Designing a nanobody against a putative Bacteroidota endonuclease

The target is a putative endonuclease from Bacteroidota, possibly a single domain: MQKSWVYIITNKNSTVLYTGVTSNLQKRMFEHKSKVNKSFAAKYNCEKLVYLQEFSDVTQAIEYEKKIKAGNRARKEKLVNAQNPDWIDLSKDMILG

The starting nanobody, numbered sequentially along its chain: QVQLQESGGGLVQAGGSLRLSCATSTHLNPTWVVAWFRQAPGKEREFVAVLRFVLSETDYANSVKNRFTISRDNAKNTVYLQMNSLKPEDTAVYYCAARRVSNTRVGPEDFDNWGQGTQVTVSS

Predicted complex (target, then binder):
Amino acid sequence: MQKSWVYIITNKNSTVLYTGVTSNLQKRMFEHKSKVNKSFAAKYNCEKLVYLQEFSDVTQAIEYEKKIKAGNRARKEKLVNAQNPDWIDLSKDMILG
Amino acid sequence: QVQLQESGGGLVQAGGSLRLSCATSTHLNPTWVVAWFRQAPGKEREFVAVLRFVLSETDYANSVKNRFTISRDNAKNTVYLQMNSLKPEDTAVYYCAARRVSNTRVGPEDFDNWGQGTQVTVSS
Repeated sequence: MQKSWVYIITNKNSTVLYTGVTSNLQKRMFEHKSKVNKSFAAKYNCEKLVYLQEFSDVTQAIEYEKKIKAGNRARKEKLVNAQNPDWIDLSKDMILG
Repeated sequence: QVQLQESGGGLVQAGGSLRLSCATSTHLNPTWVVAWFRQAPGKEREFVAVLRFVLSETDYANSVKNRFTISRDNAKNTVYLQMNSLKPEDTAVYYCAARRVSNTRVGPEDFDNWGQGTQVTVSS
């Protein structure tokens, strides 16, 4: 079965939070770090992966991503702090590029 | 810090199977990497298998590929090592270990949380 992920990335100073969903997290993180797309994340240098939730059902991942995007910053920070209180860059465990 | 406790070791005949468990004191999430190591008498501790929670990716030492499977049950806060087609050379104390995400290395020196170990003995 194909996995899907909902993720939150941030910039160096953690002043901007971006929520996304993907079926290929390694490729998506490579794209964010290379800024190949002219997205909101690229405009604000969001490259640091700080939250991740895996799903086996893409529909559930999309619904979860919508809930997170609809929430305010405080709700996103609560998710990050519960999973990753030190705000470490989770992409450091990935082999990219 | 996380506390780790292995179980499931024992004596088994060659060709047999055994499942080791590593119970953790907290929910393991994408900030963690868990690995199994083993140490045979007179030898240094060696890498066996790793589970990287970020992508749920696994990797194995060449000597155990296709015979051992690392897996997890998040509801039980447990990581498993399923060992099939066991050989006398698999005889060792098996350790589970954990670290925070920081790099991709899997040497014993890269892990700072260790269980007490469980003995696996494979008779011929």

All structures and outcomes here come from computational prediction, and none is measured in an experiment.

1. How does P30K + L55A change the starting design? Result: predicted binding is much weaker. Originally, binder P30 in CDR1 rests against target L52 and Q83, while binder L55 in CDR2 sits among target W5, L25, Q26 and M94. The mutant cannot be placed reliably. Adding a charge beside a leucine and shrinking a hydrophobic side chain are both plausible costs. The start remains the working design.

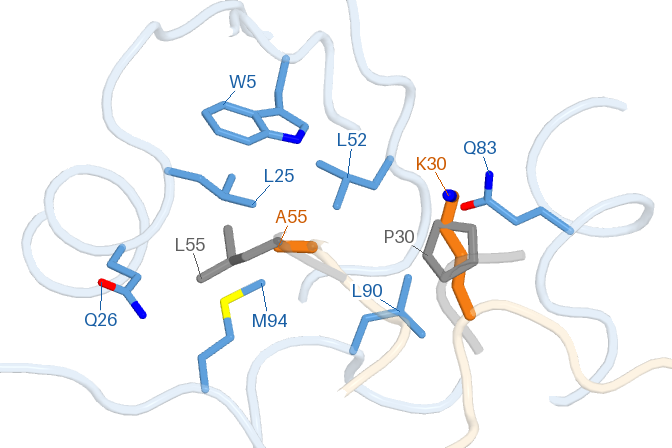
P30K + L55A near target W5, L25, L52, Q83 and M94, with old side chains gray, new ones orange and target residues blue. Only one of the repeated predictions is pictured each time, with dashes for its possible hydrogen bonds; the text follows the consensus of the predictions, so the two can differ.

2. What follows from R52N + V54F, both in CDR2? Result: the calculation strongly disfavors the mutant. Binder R52 forms a salt bridge with target D93, and binder V54 lies against target L52 and M94. Asparagine lacks arginine's charge and reach, and phenylalanine may crowd the site, but no dependable structure emerges to test either idea.

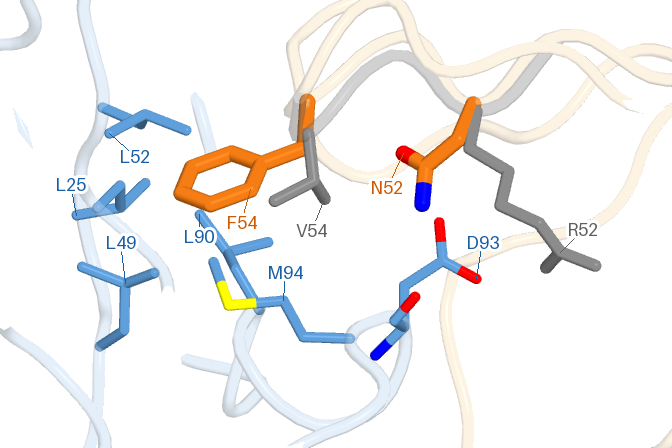
R52N + V54F overlaid on the earlier pose, near target L52, L90, D93 and M94.

3. How does V54T + G107E fare? Result: predicted binding is stronger, and both substitutions enter the working design. Binder position 54 shifts from target L52 and M94 to target L90 and D93, hydrogen bonding to the aspartate. Threonine keeps valine's branched shape while adding a hydroxyl, which may suit this partly polar spot. Binder position 107 in CDR3 has no lasting target contact before or after, though an indirect contribution remains possible.

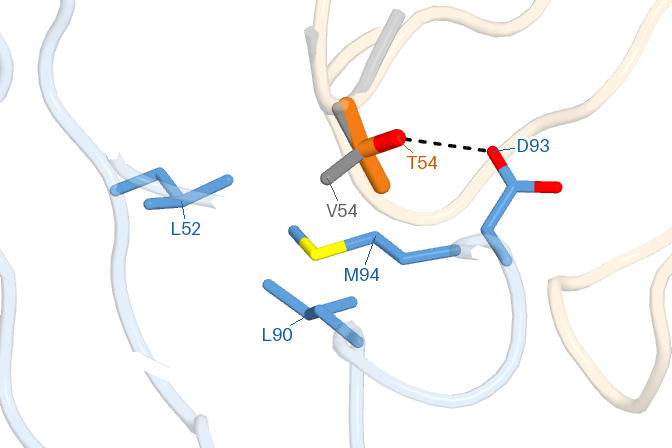
V54T beside target L52, L90, D93 and M94.

4. What does R52G + F53I do? Result: predicted binding is far weaker. Glycine removes the side chain that pairs with target D93, and isoleucine replaces a ring that only grazes the same residue. The mutant's placement is uncertain. Losing the salt bridge is the likelier cause, although either substitution could also reshape CDR2.

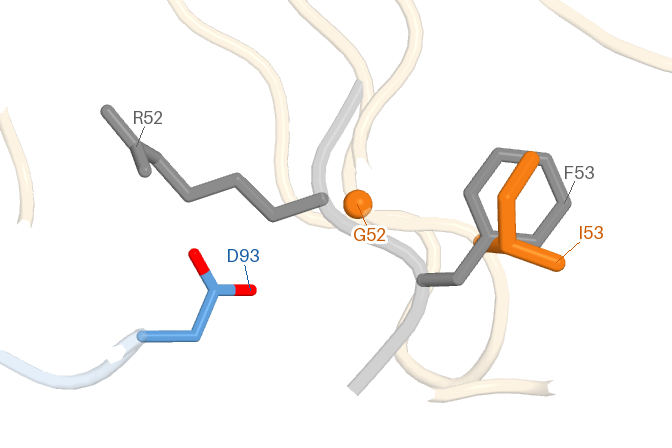
R52G + F53I overlaid on the earlier pose, with target D93.

5. How does R52T + N103A compare with the working design? Result: it is strongly disfavored by the calculation. Binder N103 in CDR3 only brushes target K92 and D93, so alanine has little direct contact to lose. Short, neutral threonine cannot reproduce arginine's salt bridge to target D93, which may be why no convincing complex is predicted.

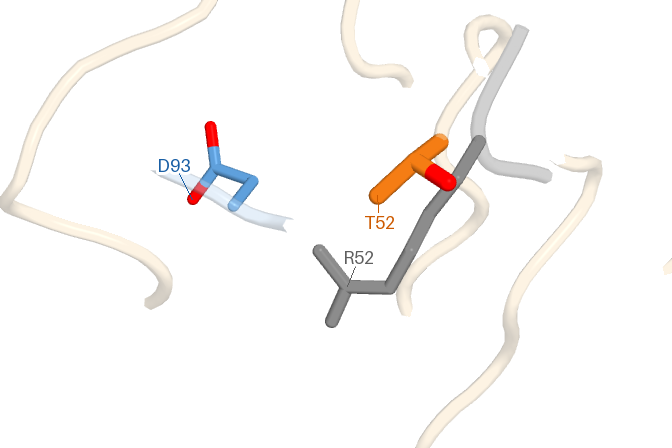
R52T beside target D93.

6. What is the effect of T54V + T104G? Result: predicted binding is weaker. The restored valine touches target L90 and M94 but has no hydroxyl for target D93. In CDR3, binder T104 lies against target D93 and I95, whereas glycine offers a backbone hydrogen bond to D93. Binder R99 takes over the D93 salt bridge from binder R52, and binder S56 loses its hydrogen bond to target E54. The new contacts apparently fail to make up for the old.

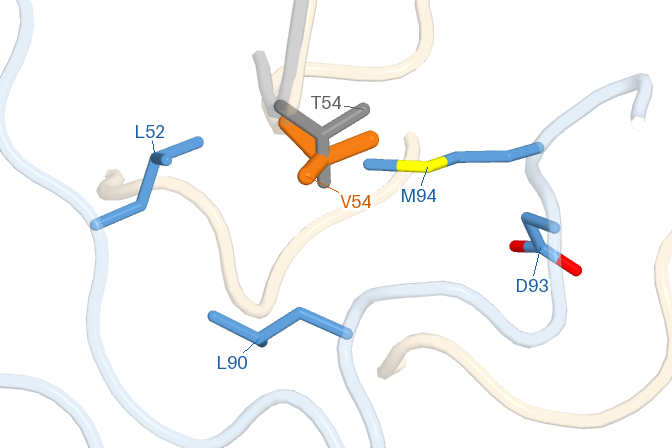
T54V among target L52, L90, D93 and M94.

7. What happens with R52W + V101D? Result: the calculation disfavors it by a wide margin. Binder V101 in CDR3 nestles against target I88, L90, K92 and D93. Aspartate would put a negative charge beside hydrophobic side chains and another acid, just as tryptophan removes that acid's positive partner. This is an inference, since the mutant has no reliable pose.

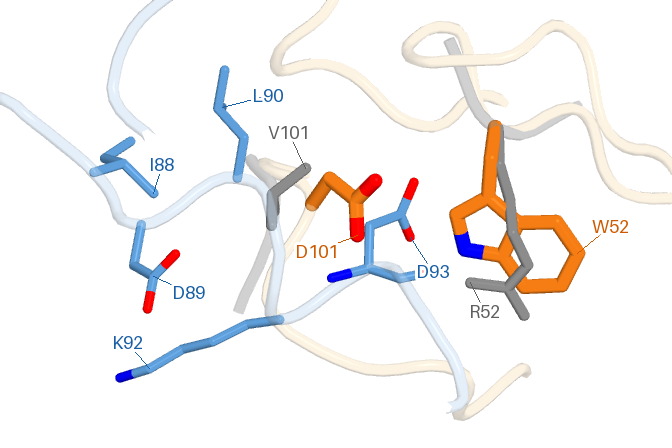
R52W + V101D overlaid on the earlier pose, near target I88, L90, K92 and D93.

8. Where does R52E + T104L lead? Result: predicted binding is much weaker. Glutamate would turn an attraction to target D93 into repulsion, while leucine brings extra bulk to where threonine meets target D93 and I95. The prediction settles on no clear arrangement, and the two effects cannot be separated.

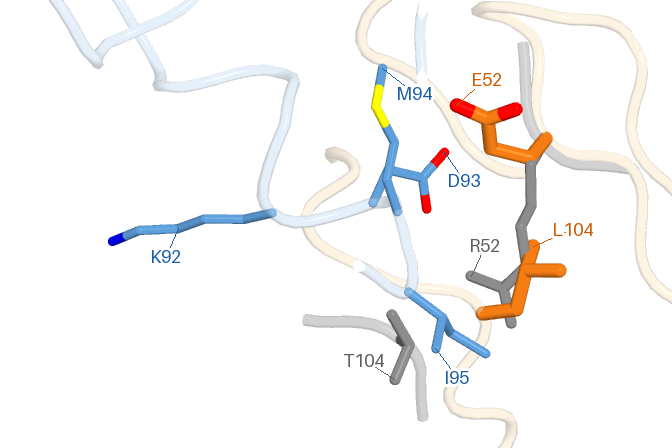
R52E + T104L overlaid on the earlier pose, near target K92, D93, M94 and I95.

9. How does the design respond to T31I + L55F? Result: the mutant is disfavored by the calculation. In CDR1, isoleucine keeps threonine's contacts with target N84 and L90 and adds target I88. Phenylalanine keeps target Q26 and M94 but loses W5 and L25, suggesting that a flat ring fits this patch less well than leucine. Elsewhere, binder R100 gains a salt bridge to target D86, and binder T54 loses its packing against target D93.

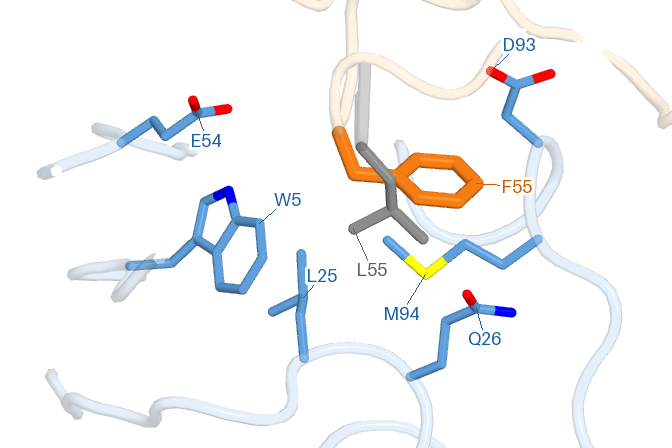
L55F among target W5, L25, Q26 and M94.

10. What comes of S56M + R100Y? Result: predicted binding is far weaker. Methionine lacks the hydroxyl of binder S56, which hydrogen bonds to target E54. Tyrosine replaces a flexible, positive CDR3 side chain lying against target I88 with a neutral ring. Either could be responsible, and the modelled complex is too uncertain to say which.

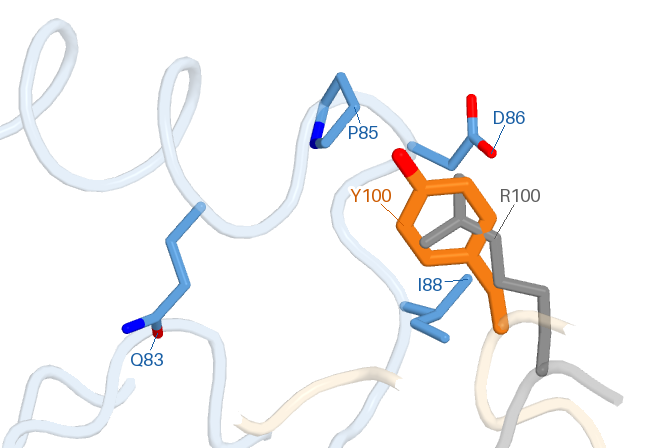
R100Y near target Q83, P85, D86 and I88.

11. How does N29G + R52K fare? Result: the calculation strongly disfavors it. Binder N29 in CDR1 hydrogen bonds to the backbone of target Q83, and glycine removes its side chain and may loosen the loop. Lysine retains a positive charge for target D93 but lacks arginine's broad, hydrogen-bonding guanidinium group. Charge alone may therefore be insufficient, though the paired substitution and the lack of a trustworthy pose leave this open.

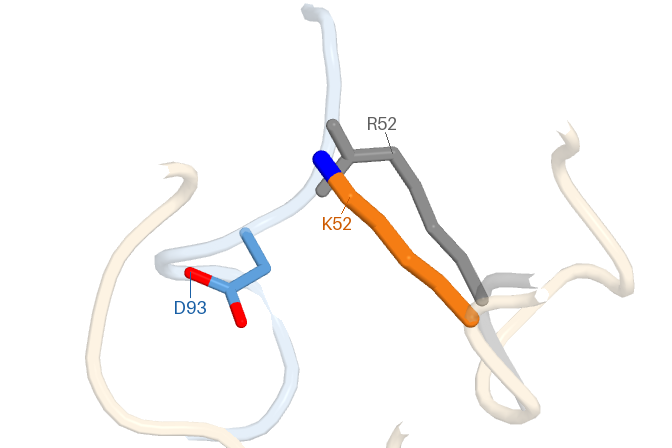
R52K beside target D93.

12. What does E57N + N103G do? Result: it is favored by the calculation and becomes the working design. Binder E57 in CDR2 only skims target Q26, and asparagine makes no persistent contact. Binder position 103 stays in faint contact with target K92 and D93. The hydrogen bond from binder S56 to target E54 disappears, so it seems dispensable. The contacts do not explain the gain.

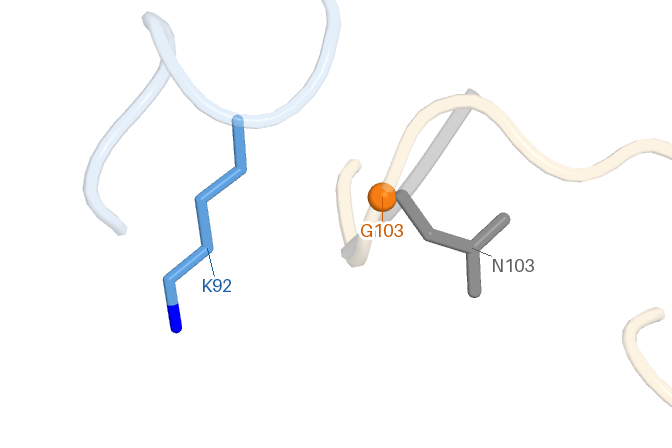
N103G beside target K92.

13. What is the effect of P30V + R100K? Result: predicted binding is stronger, and both substitutions are carried forward. Valine keeps proline's contacts with target L52 and Q83, and lysine, like arginine, lies against target I88. Meanwhile, binder T54 loses its hydrogen bond and packing with target D93, and binder L55 loses target Q26. Both substitutions preserve the general side-chain character, but no new contact accounts for the improvement.

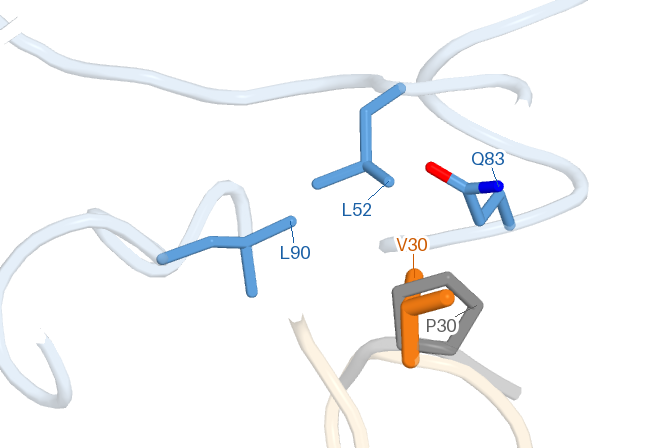
P30V near target L52, Q83 and L90.

14. How does T31R + L55A compare? Result: predicted binding is weaker. Arginine leaves threonine's site on target N84 and L90 to touch target P85 and form a salt bridge with target D86, which binder K100 now also pairs with. Alanine scarcely reaches target K3, W5 and L25, whereas leucine fits against W5, L25 and M94. The added salt bridges seem not to compensate for the lost packing.

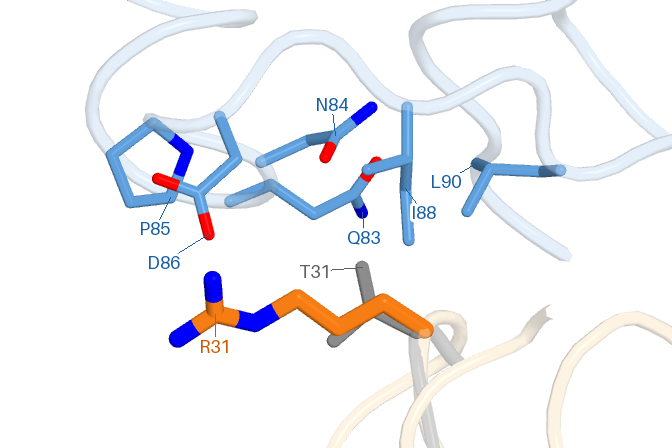
T31R near target N84, P85, D86 and L90.

15. What follows from V101L + G103F? Result: the mutant is heavily disfavored by the calculation. Binder V101 already fits against target I88, L90, K92 and D93, with binder G103 at the fringe of K92 and D93. Enlarging both may crowd this surface or distort CDR3, although no reliable complex is available to show it.

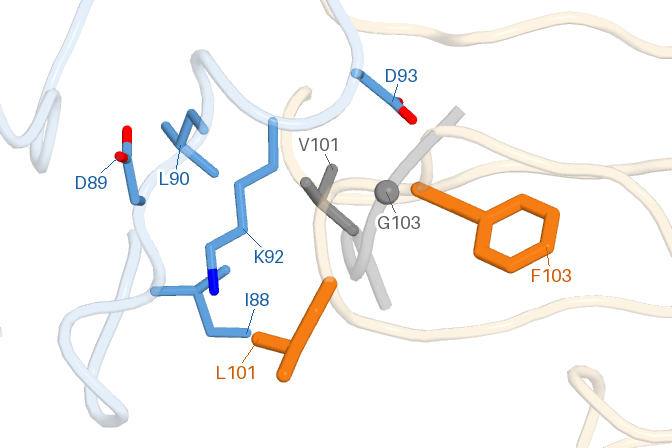
V101L + G103F overlaid on the earlier pose, near target I88, L90, K92 and D93.

16. What happens with N29Q + R52Y? Result: predicted binding is much weaker. The longer glutamine touches target Q83 but loses the hydrogen bond to its backbone. Tyrosine touches target D93 without a salt bridge, which binder R99 supplies instead. Binder V30, V101 and T104 lose contact with target L52, I88 and D93, respectively, while binder T31 gains target I88 and binder L55 regains target Q26. Simple contact appears to be a poor replacement for the original polar interactions.

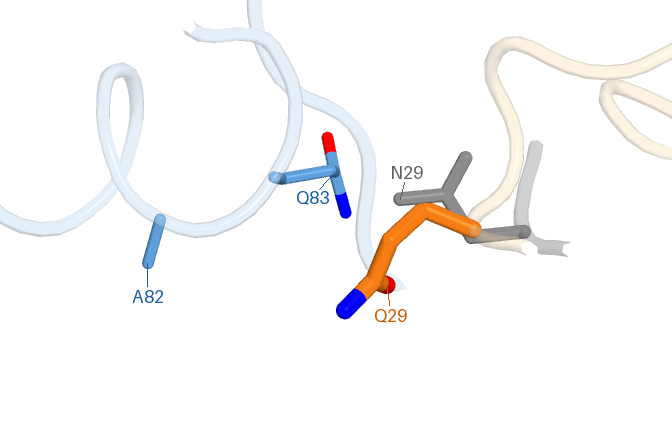
N29Q beside target A82 and Q83.

The best design is mutant 13, which carries P30V + V54T + E57N + R100K + N103G + G107E. Its interface is confidently modelled, and its predicted binding is much stronger than that of the start: QVQLQESGGGLVQAGGSLRLSCATSTHLNVTWVVAWFRQAPGKEREFVAVLRFTLSNTDYANSVKNRFTISRDNAKNTVYLQMNSLKPEDTAVYYCAARKVSGTRVEPEDFDNWGQGTQVTVSS

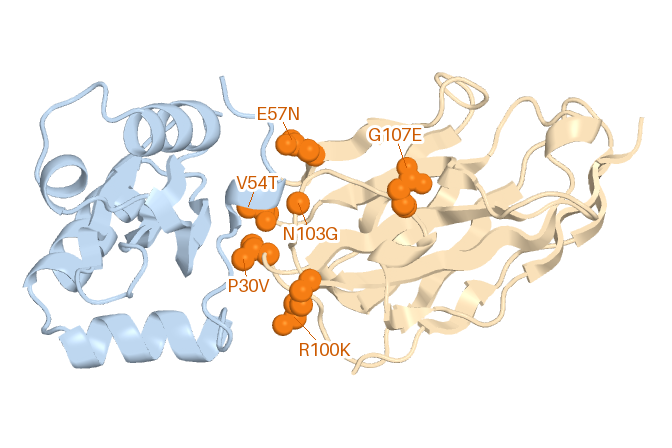
The final complex, with the target pale blue, the binder pale orange and side chains that differ from the start as orange spheres.

Against this target, the predictions favor arginine at binder position 52, paired with target D93. Every mutant replacing it is strongly disfavored, although each also carries another substitution. They favor aliphatic side chains of moderate size nearby: binder L55 against target W5, L25 and M94, binder V101 against target I88, L90, K92 and D93, and binder V30 against target L52 and Q83.

Compact polar residues complete the modelled interface. Binder N29 bonds to the backbone of target Q83, binder T31 rests on target N84 and L90, and binder T104 touches target D93 while its backbone bonds to that of target K92. A flexible, positive side chain at binder position 100 lies along target I88. The substitutions at binder positions 54, 57, 103 and 107 belong to favored pairs but end with little direct contact.

The predictions argue against acidic residues facing target D93, extra bulk around binder positions 101 to 104, and alanine or phenylalanine at binder position 55. They also give no support for trading hydrophobic packing for salt bridges to target D86.